The target was 7,8-dihydroneopterin aldolase from Moraxella.

Target sequence: MNDVVFIKGLKINTLIGVYDWERAIKQSLVIDARLECDMSKASSTDDVAHAINYKTVCEDIERLCHELKAKLLESLAQNICDYLLANYPCLRVTLTIHKPNAIKAADSVGVEVVREKQ

Starting minibinder sequence: SRLERGKGRYLKIAAAQAGTTDPDLKELIYFGTVVMKNIPKAETLQRLDMVEEFFLIYIDQYMEDNPQFADLAQEIKQIHIQMFAAKRRLLQ

This is the structural model for those sequences.
Amino acid sequence: MNDVVFIKGLKINTLIGVYDWERAIKQSLVIDARLECDMSKASSTDDVAHAINYKTVCEDIERLCHELKAKLLESLAQNICDYLLANYPCLRVTLTIHKPNAIKAADSVGVEVVREKQ
Amino acid sequence: SRLERGKGRYLKIAAAQAGTTDPDLKELIYFGTVVMKNIPKAETLQRLDMVEEFFLIYIDQYMEDNPQFADLAQEIKQIHIQMFAAKRRLLQ
Repeated sequence: MNDVVFIKGLKINTLIGVYDWERAIKQSLVIDARLECDMSKASSTDDVAHAINYKTVCEDIERLCHELKAKLLESLAQNICDYLLANYPCLRVTLTIHKPNAIKAADSVGVEVVREKQ
Repeated sequence: SRLERGKGRYLKIAAAQAGTTDPDLKELIYFGTVVMKNIPKAETLQRLDMVEEFFLIYIDQYMEDNPQFADLAQEIKQIHIQMFAAKRRLLQ
């Protein structure tokens, strides 16, 4: 797939991590998402019914972060990808979760996962 | 001990803020208390360093985001740094 609906730099404050001090306060995450899709029908019809709504994708990602209160970034990423693949007409999702303030010497650290529809 | 004196100094500050309704000040005190409780639990220098790094990143960001409480947050920061140093000496 060569067409992508993307989100870059989605800022979310949420519980993440296993340690007592991590469970005590929300941490800042930055999320990038790339949803690979076929845009040909949306492009040819100019009909929103055939397009991925990036606004609702952002809202869903934020809601999932707050509901899951995940311990591991890997679990959070897996759950977000599973949701997007099940609820949007995308065939492949690349999801990057950054913890920009986790390591002082680094701009950010995190995980990047790629998931496809089966 | 130096660690118990640090805990006493912090708890005095926390008690002085106990009547606050400001959610940003409540957050600072809650987190400061959680960190204070986790310093004695650190059984290794590695664990202690993890707690300290997390605290320092948080408190520096807090002061930037909350200039109205920056002086108080700076005071809490220095007390906690001294508690970390005291615990580090015990683990060496």

All structures and binding effects described here were computed, not measured.

## Step 1: Phe54Trp

Phe54, on binder helix 3, lay against the target's Trp21, Glu22, Ile25 and Gln27. On its mutation to tryptophan, predicted binding stayed about level, and the starting design remained the parent sequence. The larger ring kept only the Trp21 and Ile25 contacts, while binder Ile57 reached target Lys104, perhaps offsetting the loss.

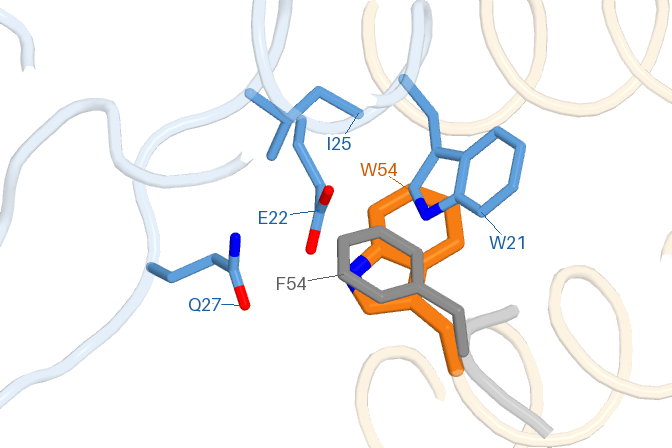
Phe54Trp, with the old side chain gray, the new one orange, and target Trp21, Glu22, Ile25 and Gln27 blue. Each close-up shows one of several predicted models, with close polar atoms joined by dashes; the text goes by what most predictions agree on, which may be fewer bonds.

## Step 2: Glu27Phe

Glu27, on binder helix 2, rested on target Ile25. Our model suggested that phenylalanine here greatly hindered recognition of the target. No reliable binding pose emerged, so contacts could not explain why a hydrophobic ring fared badly beside a hydrophobic partner.

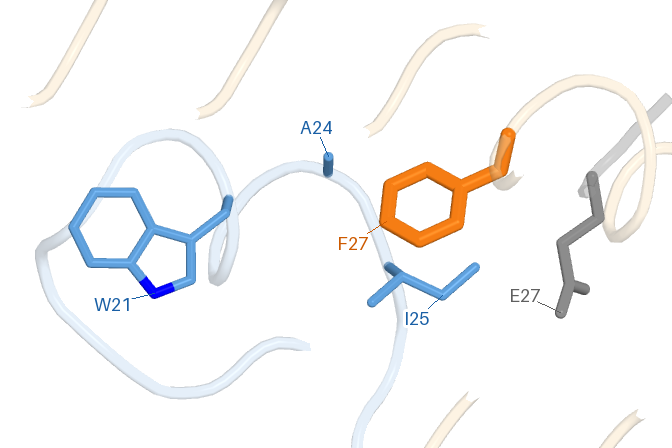
Glu27Phe overlaid on the parent pose, with target Trp21, Ala24 and Ile25.

## Step 3: Glu27Tyr

The same binder glutamate, beside target Ile25, was changed to tyrosine. For this variant, predicted affinity declined steeply. The complex was again uncertain, suggesting that a hydroxyl did not make a rigid ring a substitute for flexible, charged glutamate.

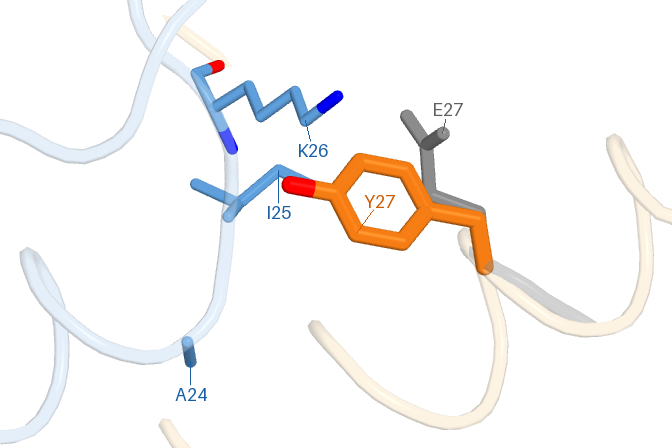
Glu27Tyr overlaid on the parent pose, with target Ala24, Ile25 and Lys26.

## Step 4: Phe54Ile

Isoleucine replaced binder Phe54, whose ring touched target Trp21, Glu22, Ile25 and Gln27. Computed against the parent sequence, the outcome was strongly negative for binding. The binder could not be placed with confidence; a shorter, branched side chain probably could not cover the same surface.

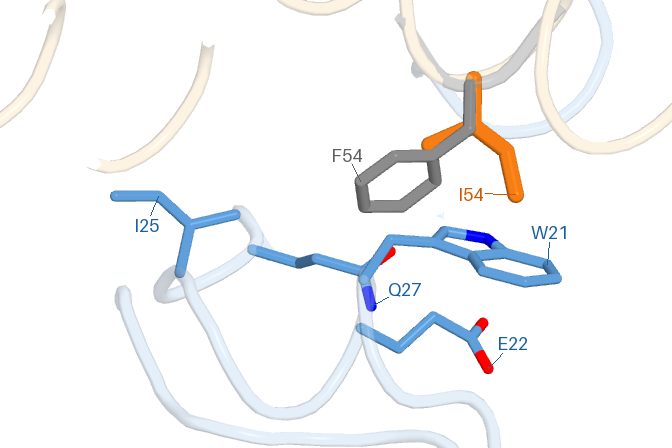
Phe54Ile overlaid on the parent pose, with target Trp21, Glu22, Ile25 and Gln27.

## Step 5: Lys7Arg

Lys7, on binder helix 1, had no lasting target contact and was mutated to arginine. Benchmarked against the parent sequence, the variant ranked about equally for predicted binding and was not kept. Arginine found no steady partner either, and conserving a charge away from the interface presumably changed little.

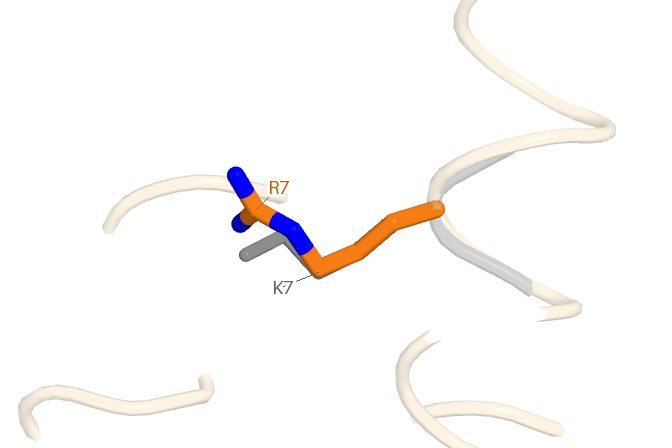
Lys7Arg, with the parent binder overlaid on the new pose and no target residue near enough to draw.

## Step 6: Phe54His

Histidine took the place of binder Phe54 against target Trp21, Glu22, Ile25 and Gln27. Predicted binding went down sharply, and no dependable pose was found. Although aromatic, histidine is smaller and more polar than phenylalanine, which may have suited this largely nonpolar contact poorly.

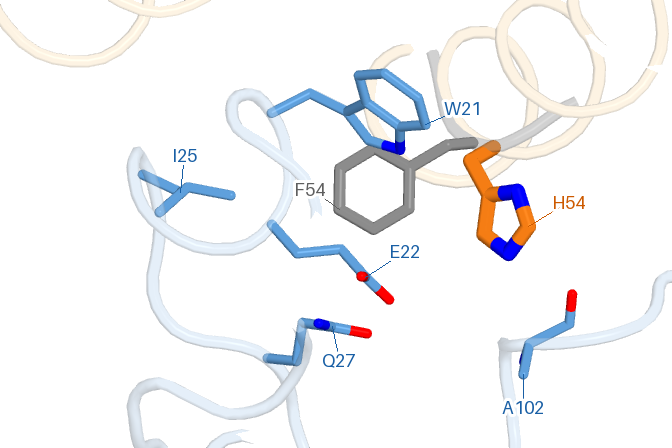
Phe54His overlaid on the parent pose, with target Trp21, Glu22, Ile25, Gln27 and Ala102.

## Step 7: Phe31Trp

Phe31, on binder helix 2, leaned on target Ile25. Our model suggested that enlarging it to tryptophan severely hindered recognition. The pose was unresolved, but one possibility was that this position lacked room for a double ring.

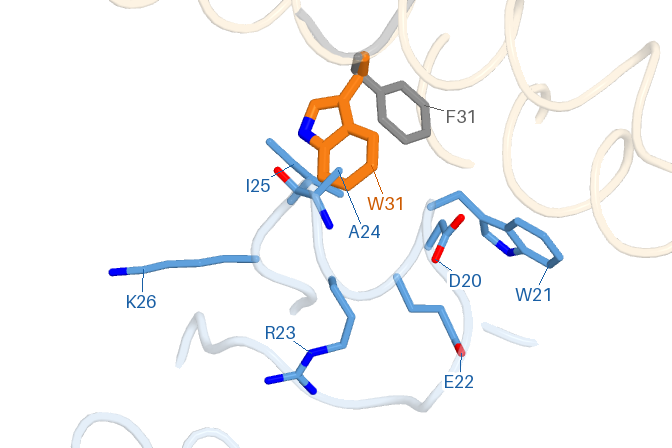
Phe31Trp overlaid on the parent pose, with target residues Asp20 through Lys26.

## Step 8: Phe54Met

Binder Phe54, the neighbor of target Trp21, Glu22, Ile25 and Gln27, was changed to methionine. For this variant, modelled affinity declined greatly, with no trustworthy pose. Hydrophobicity alone seemed insufficient: of the replacements, only tryptophan, another large, flat and mostly nonpolar ring, had matched phenylalanine.

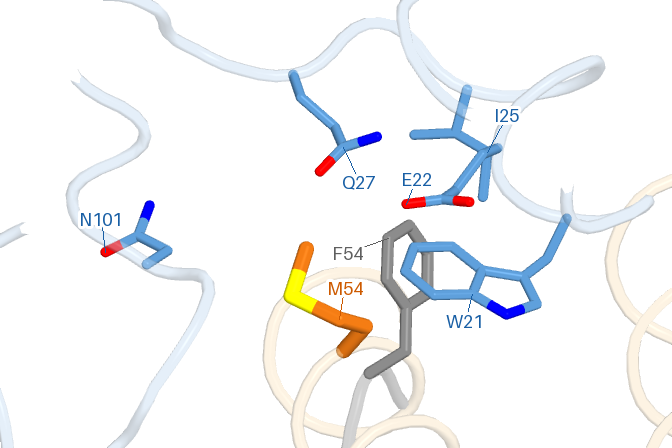
Phe54Met with target Trp21, Glu22, Ile25, Gln27 and Asn101.

## Step 9: Gln61Val

Gln61, on binder helix 3, only grazed target Asn101 and was mutated to valine. Computed against the parent sequence, still the starting design, the outcome was strongly positive for binding, and the mutation was carried forward. Valine touched Asn101 just as lightly, but binder Ile57, one turn away, gained contact with target Lys104. The compact side chain may have helped this stretch settle against the target, though the contacts hardly explained so large a gain.

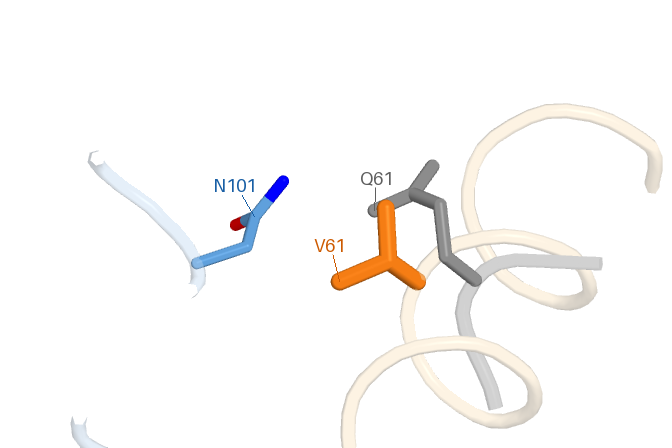
Gln61Val with target Asn101.

## Step 10: Phe31Trp

With Val61 in the parent sequence, binder Phe31, next to target Ile25, was again replaced by tryptophan. The variant ranked far lower for predicted binding. Once more it had no well-defined pose, consistent with a size limit that applied in both backgrounds.

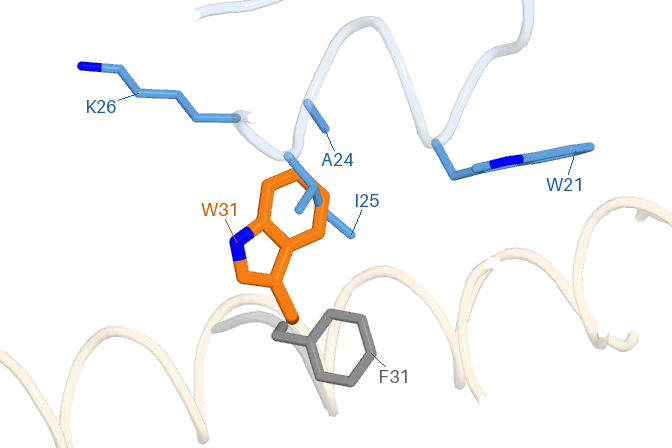
Phe31Trp overlaid on the parent pose, with target Trp21, Ala24, Ile25 and Lys26.

## Step 11: Phe31Ser

This mutation exchanged the binder's Phe31 ring, on target Ile25, for a small polar serine. Predicted binding fell a long way, and the binder's placement became uncertain. Serine probably removed needed nonpolar surface; together with tryptophan, it suggested that phenylalanine was a close fit.

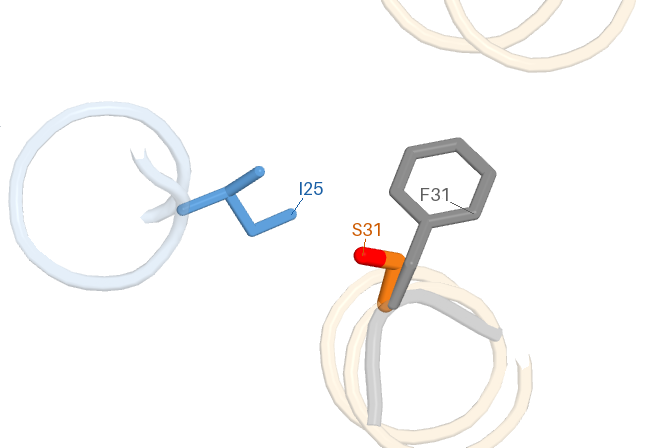
Phe31Ser overlaid on the parent pose, with target Ile25.

## Step 12: Lys41Tyr

Lys41, on binder helix 2, formed a salt bridge with target Asp20 in the starting design but only brushed it in the parent sequence. Our model suggested that tyrosine here greatly hindered recognition. No reliable complex emerged; losing a positive charge near the aspartate or adding a bulky ring could have been responsible.

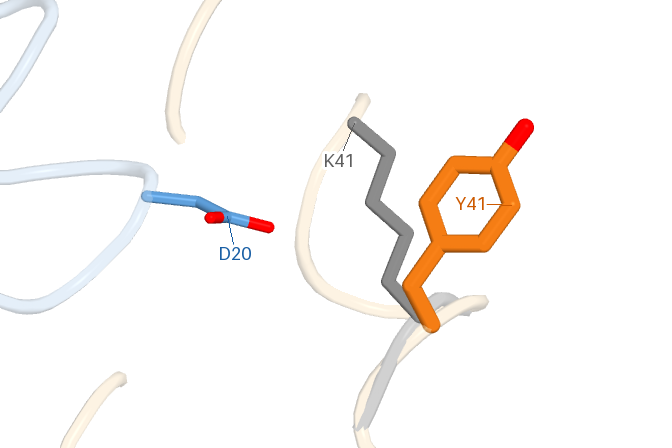
Lys41Tyr overlaid on the parent pose, with target Asp20.

## Step 13: Val35Leu

Val35, on binder helix 2, made marginal contact with target Ile25. For the leucine variant, predicted affinity declined. The contact stayed marginal, and although binder Arg47 gained a salt bridge to target Asp20, it lost target Tyr19, while binder Asn38 lost target Trp21. The longer side chain may have disturbed its neighbors without adding useful packing.

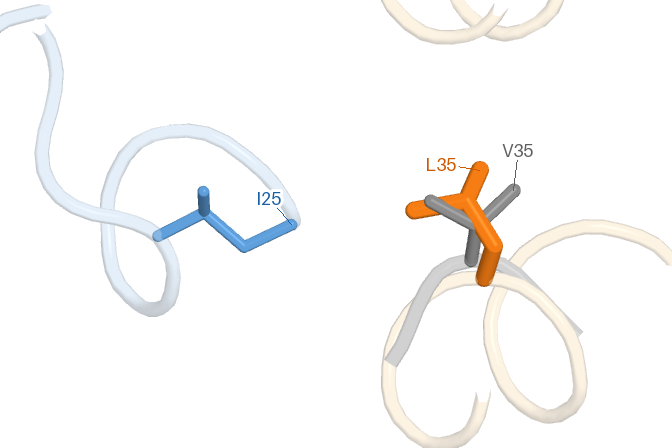
Val35Leu with target Ile25.

## Step 14: Pro40Phe

Pro40, in binder helix 2, had no persistent target contact and was changed to phenylalanine. Computed against the parent sequence, the outcome was positive for binding, and Phe40 was retained alongside Val61.

The new ring had no steady target partner either, but contacts shifted elsewhere. Binder Glu27 regained target Ile25 and hydrogen-bonded to the backbone of target Lys26, and binder Phe31 reached target Ala24. Binder Tyr30 lost a hydrogen bond to the backbone of that alanine, while binder Val34 and Arg47 lost target Ile25 and Tyr19, respectively. Proline disrupts helical hydrogen bonding, so its removal may have mattered more than the choice of replacement.

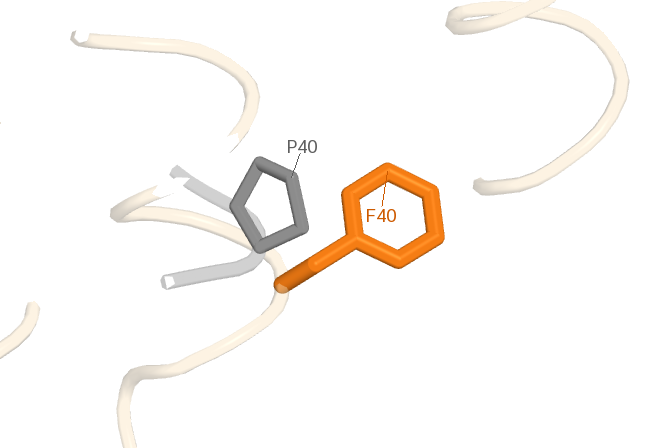
Pro40Phe, with no target residue near enough to draw.

## Step 15: Val51Ile

Val51, on binder helix 3, sat against target Trp21. Benchmarked against the parent sequence, the isoleucine variant ranked about equally for predicted binding and was set aside. It preserved that contact. Binder Tyr58 gained a hydrogen bond to target Gln27 and contact with target Asn101, but binder Asn38 lost its hydrogen bond to target Asp20, possibly an even trade.

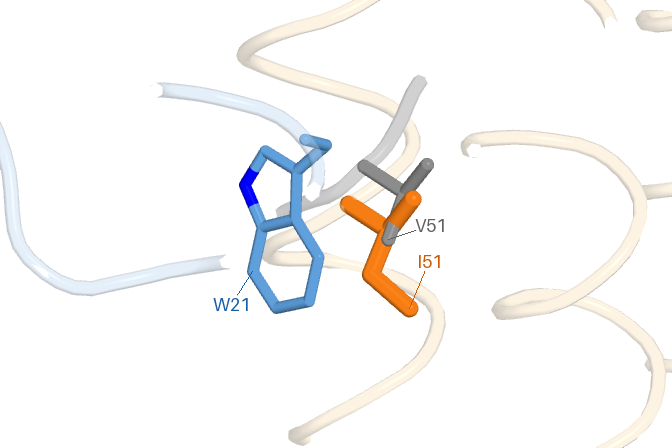
Val51Ile with target Trp21.

## Step 16: Ile57Thr

Ile57, on binder helix 3, pressed against target Asn101. With threonine there, predicted binding went down steeply. The smaller residue scarcely reached Asn101. Binder Glu27 also lost its hydrogen bond to target Lys26, and binder Val34 and Tyr58 lost target Asp20 and Gln27, respectively. Isoleucine's bulk seemed to steady the wider interface, even though its partner was polar.

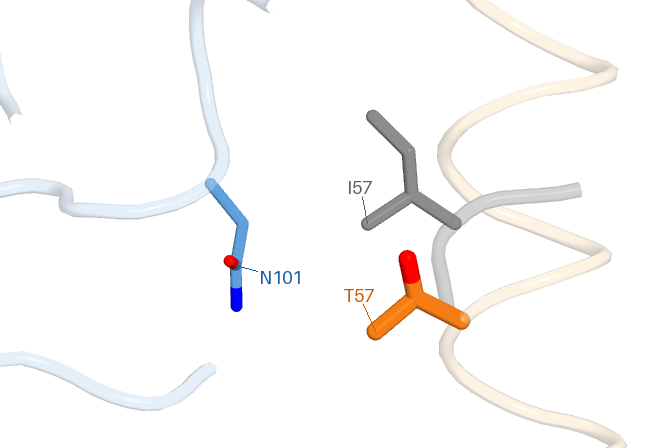
Ile57Thr with target Asn101.

## Step 17: Tyr58Gln

Tyr58, on binder helix 3, contacted target Ile25 and Gln27. Our model suggested that glutamine here enhanced recognition, and it joined Phe40 and Val61 in the parent sequence. Gln58 kept only the Ile25 contact, so added packing did not explain the gain. A slimmer, flexible side chain may have fitted more easily beside the target's polar residues.

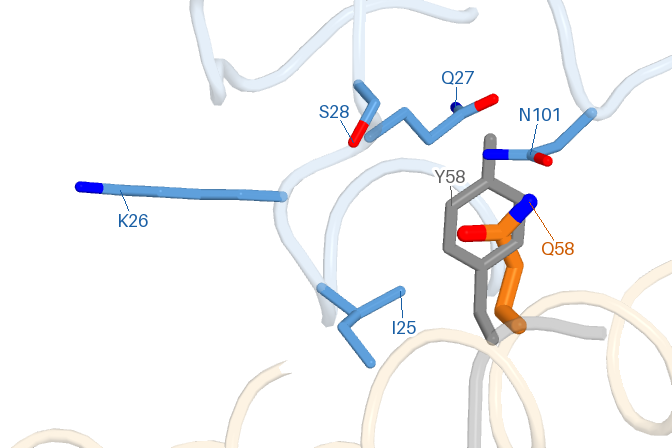
Tyr58Gln with target Ile25, Lys26, Gln27, Ser28 and Asn101.

## Step 18: Glu27Phe

Binder Glu27 now both touched target Ile25 and hydrogen-bonded to the backbone of target Lys26. For the Glu27Phe variant in this background, predicted affinity declined sharply. The ring still met Ile25 but could not form the hydrogen bond. Because both aromatic replacements had also fared badly before that bond appeared, ring bulk or lost charge probably mattered too.

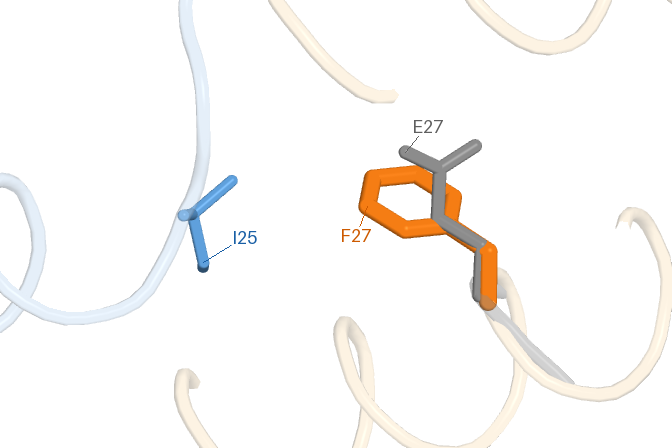
Glu27Phe with target Ile25, the parent binder overlaid on the new pose.

## Step 19: Arg47Phe

Arg47, on binder helix 3, lay against target Trp21 and was mutated to phenylalanine. Computed against the parent sequence, the outcome was essentially flat for binding, and arginine stayed. The ring maintained the Trp21 contact, though binder Lys41 lost its salt bridge to target Asp20. Either flat group, guanidinium or phenyl, apparently could serve against the tryptophan.

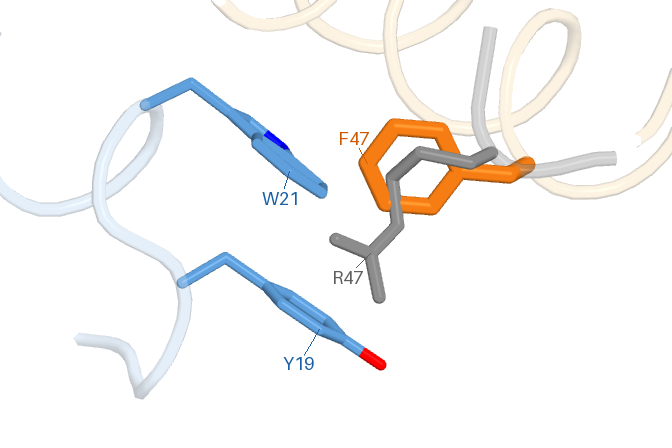
Arg47Phe with target Tyr19 and Trp21.

## The resulting design and what the target favored

The best design combined Pro40Phe, Tyr58Gln and Gln61Val. It ranked far above the start for predicted binding, with a confidently modelled interface.

Final sequence: SRLERGKGRYLKIAAAQAGTTDPDLKELIYFGTVVMKNIFKAETLQRLDMVEEFFLIQIDVYMEDNPQFADLAQEIKQIHIQMFAAKRRLLQ

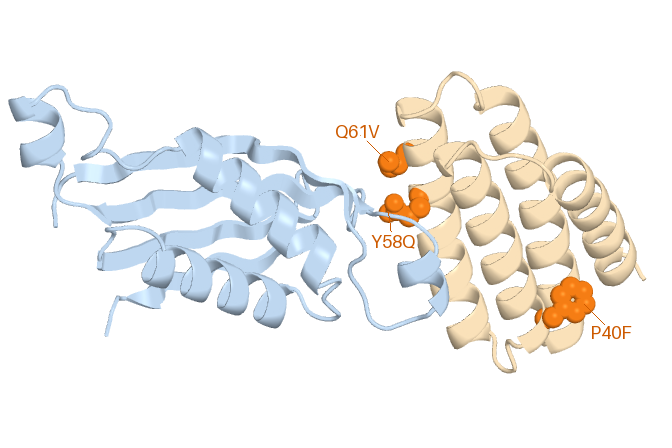
The final complex, with the target pale blue, the binder pale orange and side chains that differ from the start as orange spheres.

Binder helices 2 and 3 carried the interface, mainly around target Trp21 and Ile25. Binder Val34, Asn38, Arg47, Met50 and Val51 met the tryptophan, binder Glu27, Phe31, Gln58 and Tyr62 met the isoleucine, and binder Phe54 spanned both. Binder Tyr30 rested on target Ala24, and binder Ile57 and Val61 on target Asn101. Polar links ran from binder Asn38 and Lys41 to target Asp20, and from binder Glu27 to the backbone of target Lys26.

In the binder, the predictions favored a large hydrophobic aromatic ring at 54, phenylalanine at 31 and isoleucine at 57, with glutamate at 27 and lysine at 41 for the polar contacts. They preferred valine to glutamine at 61, glutamine to tyrosine at 58, and phenylalanine to proline at 40, while tolerating isoleucine at 51 and phenylalanine at 47. They argued against aromatic rings at 27 or 41, smaller or nonaromatic residues at 54, tryptophan or serine at 31, leucine at 35 and threonine at 57. Overall, they favored side chains matched to each site in size and polarity over simply adding hydrophobic bulk.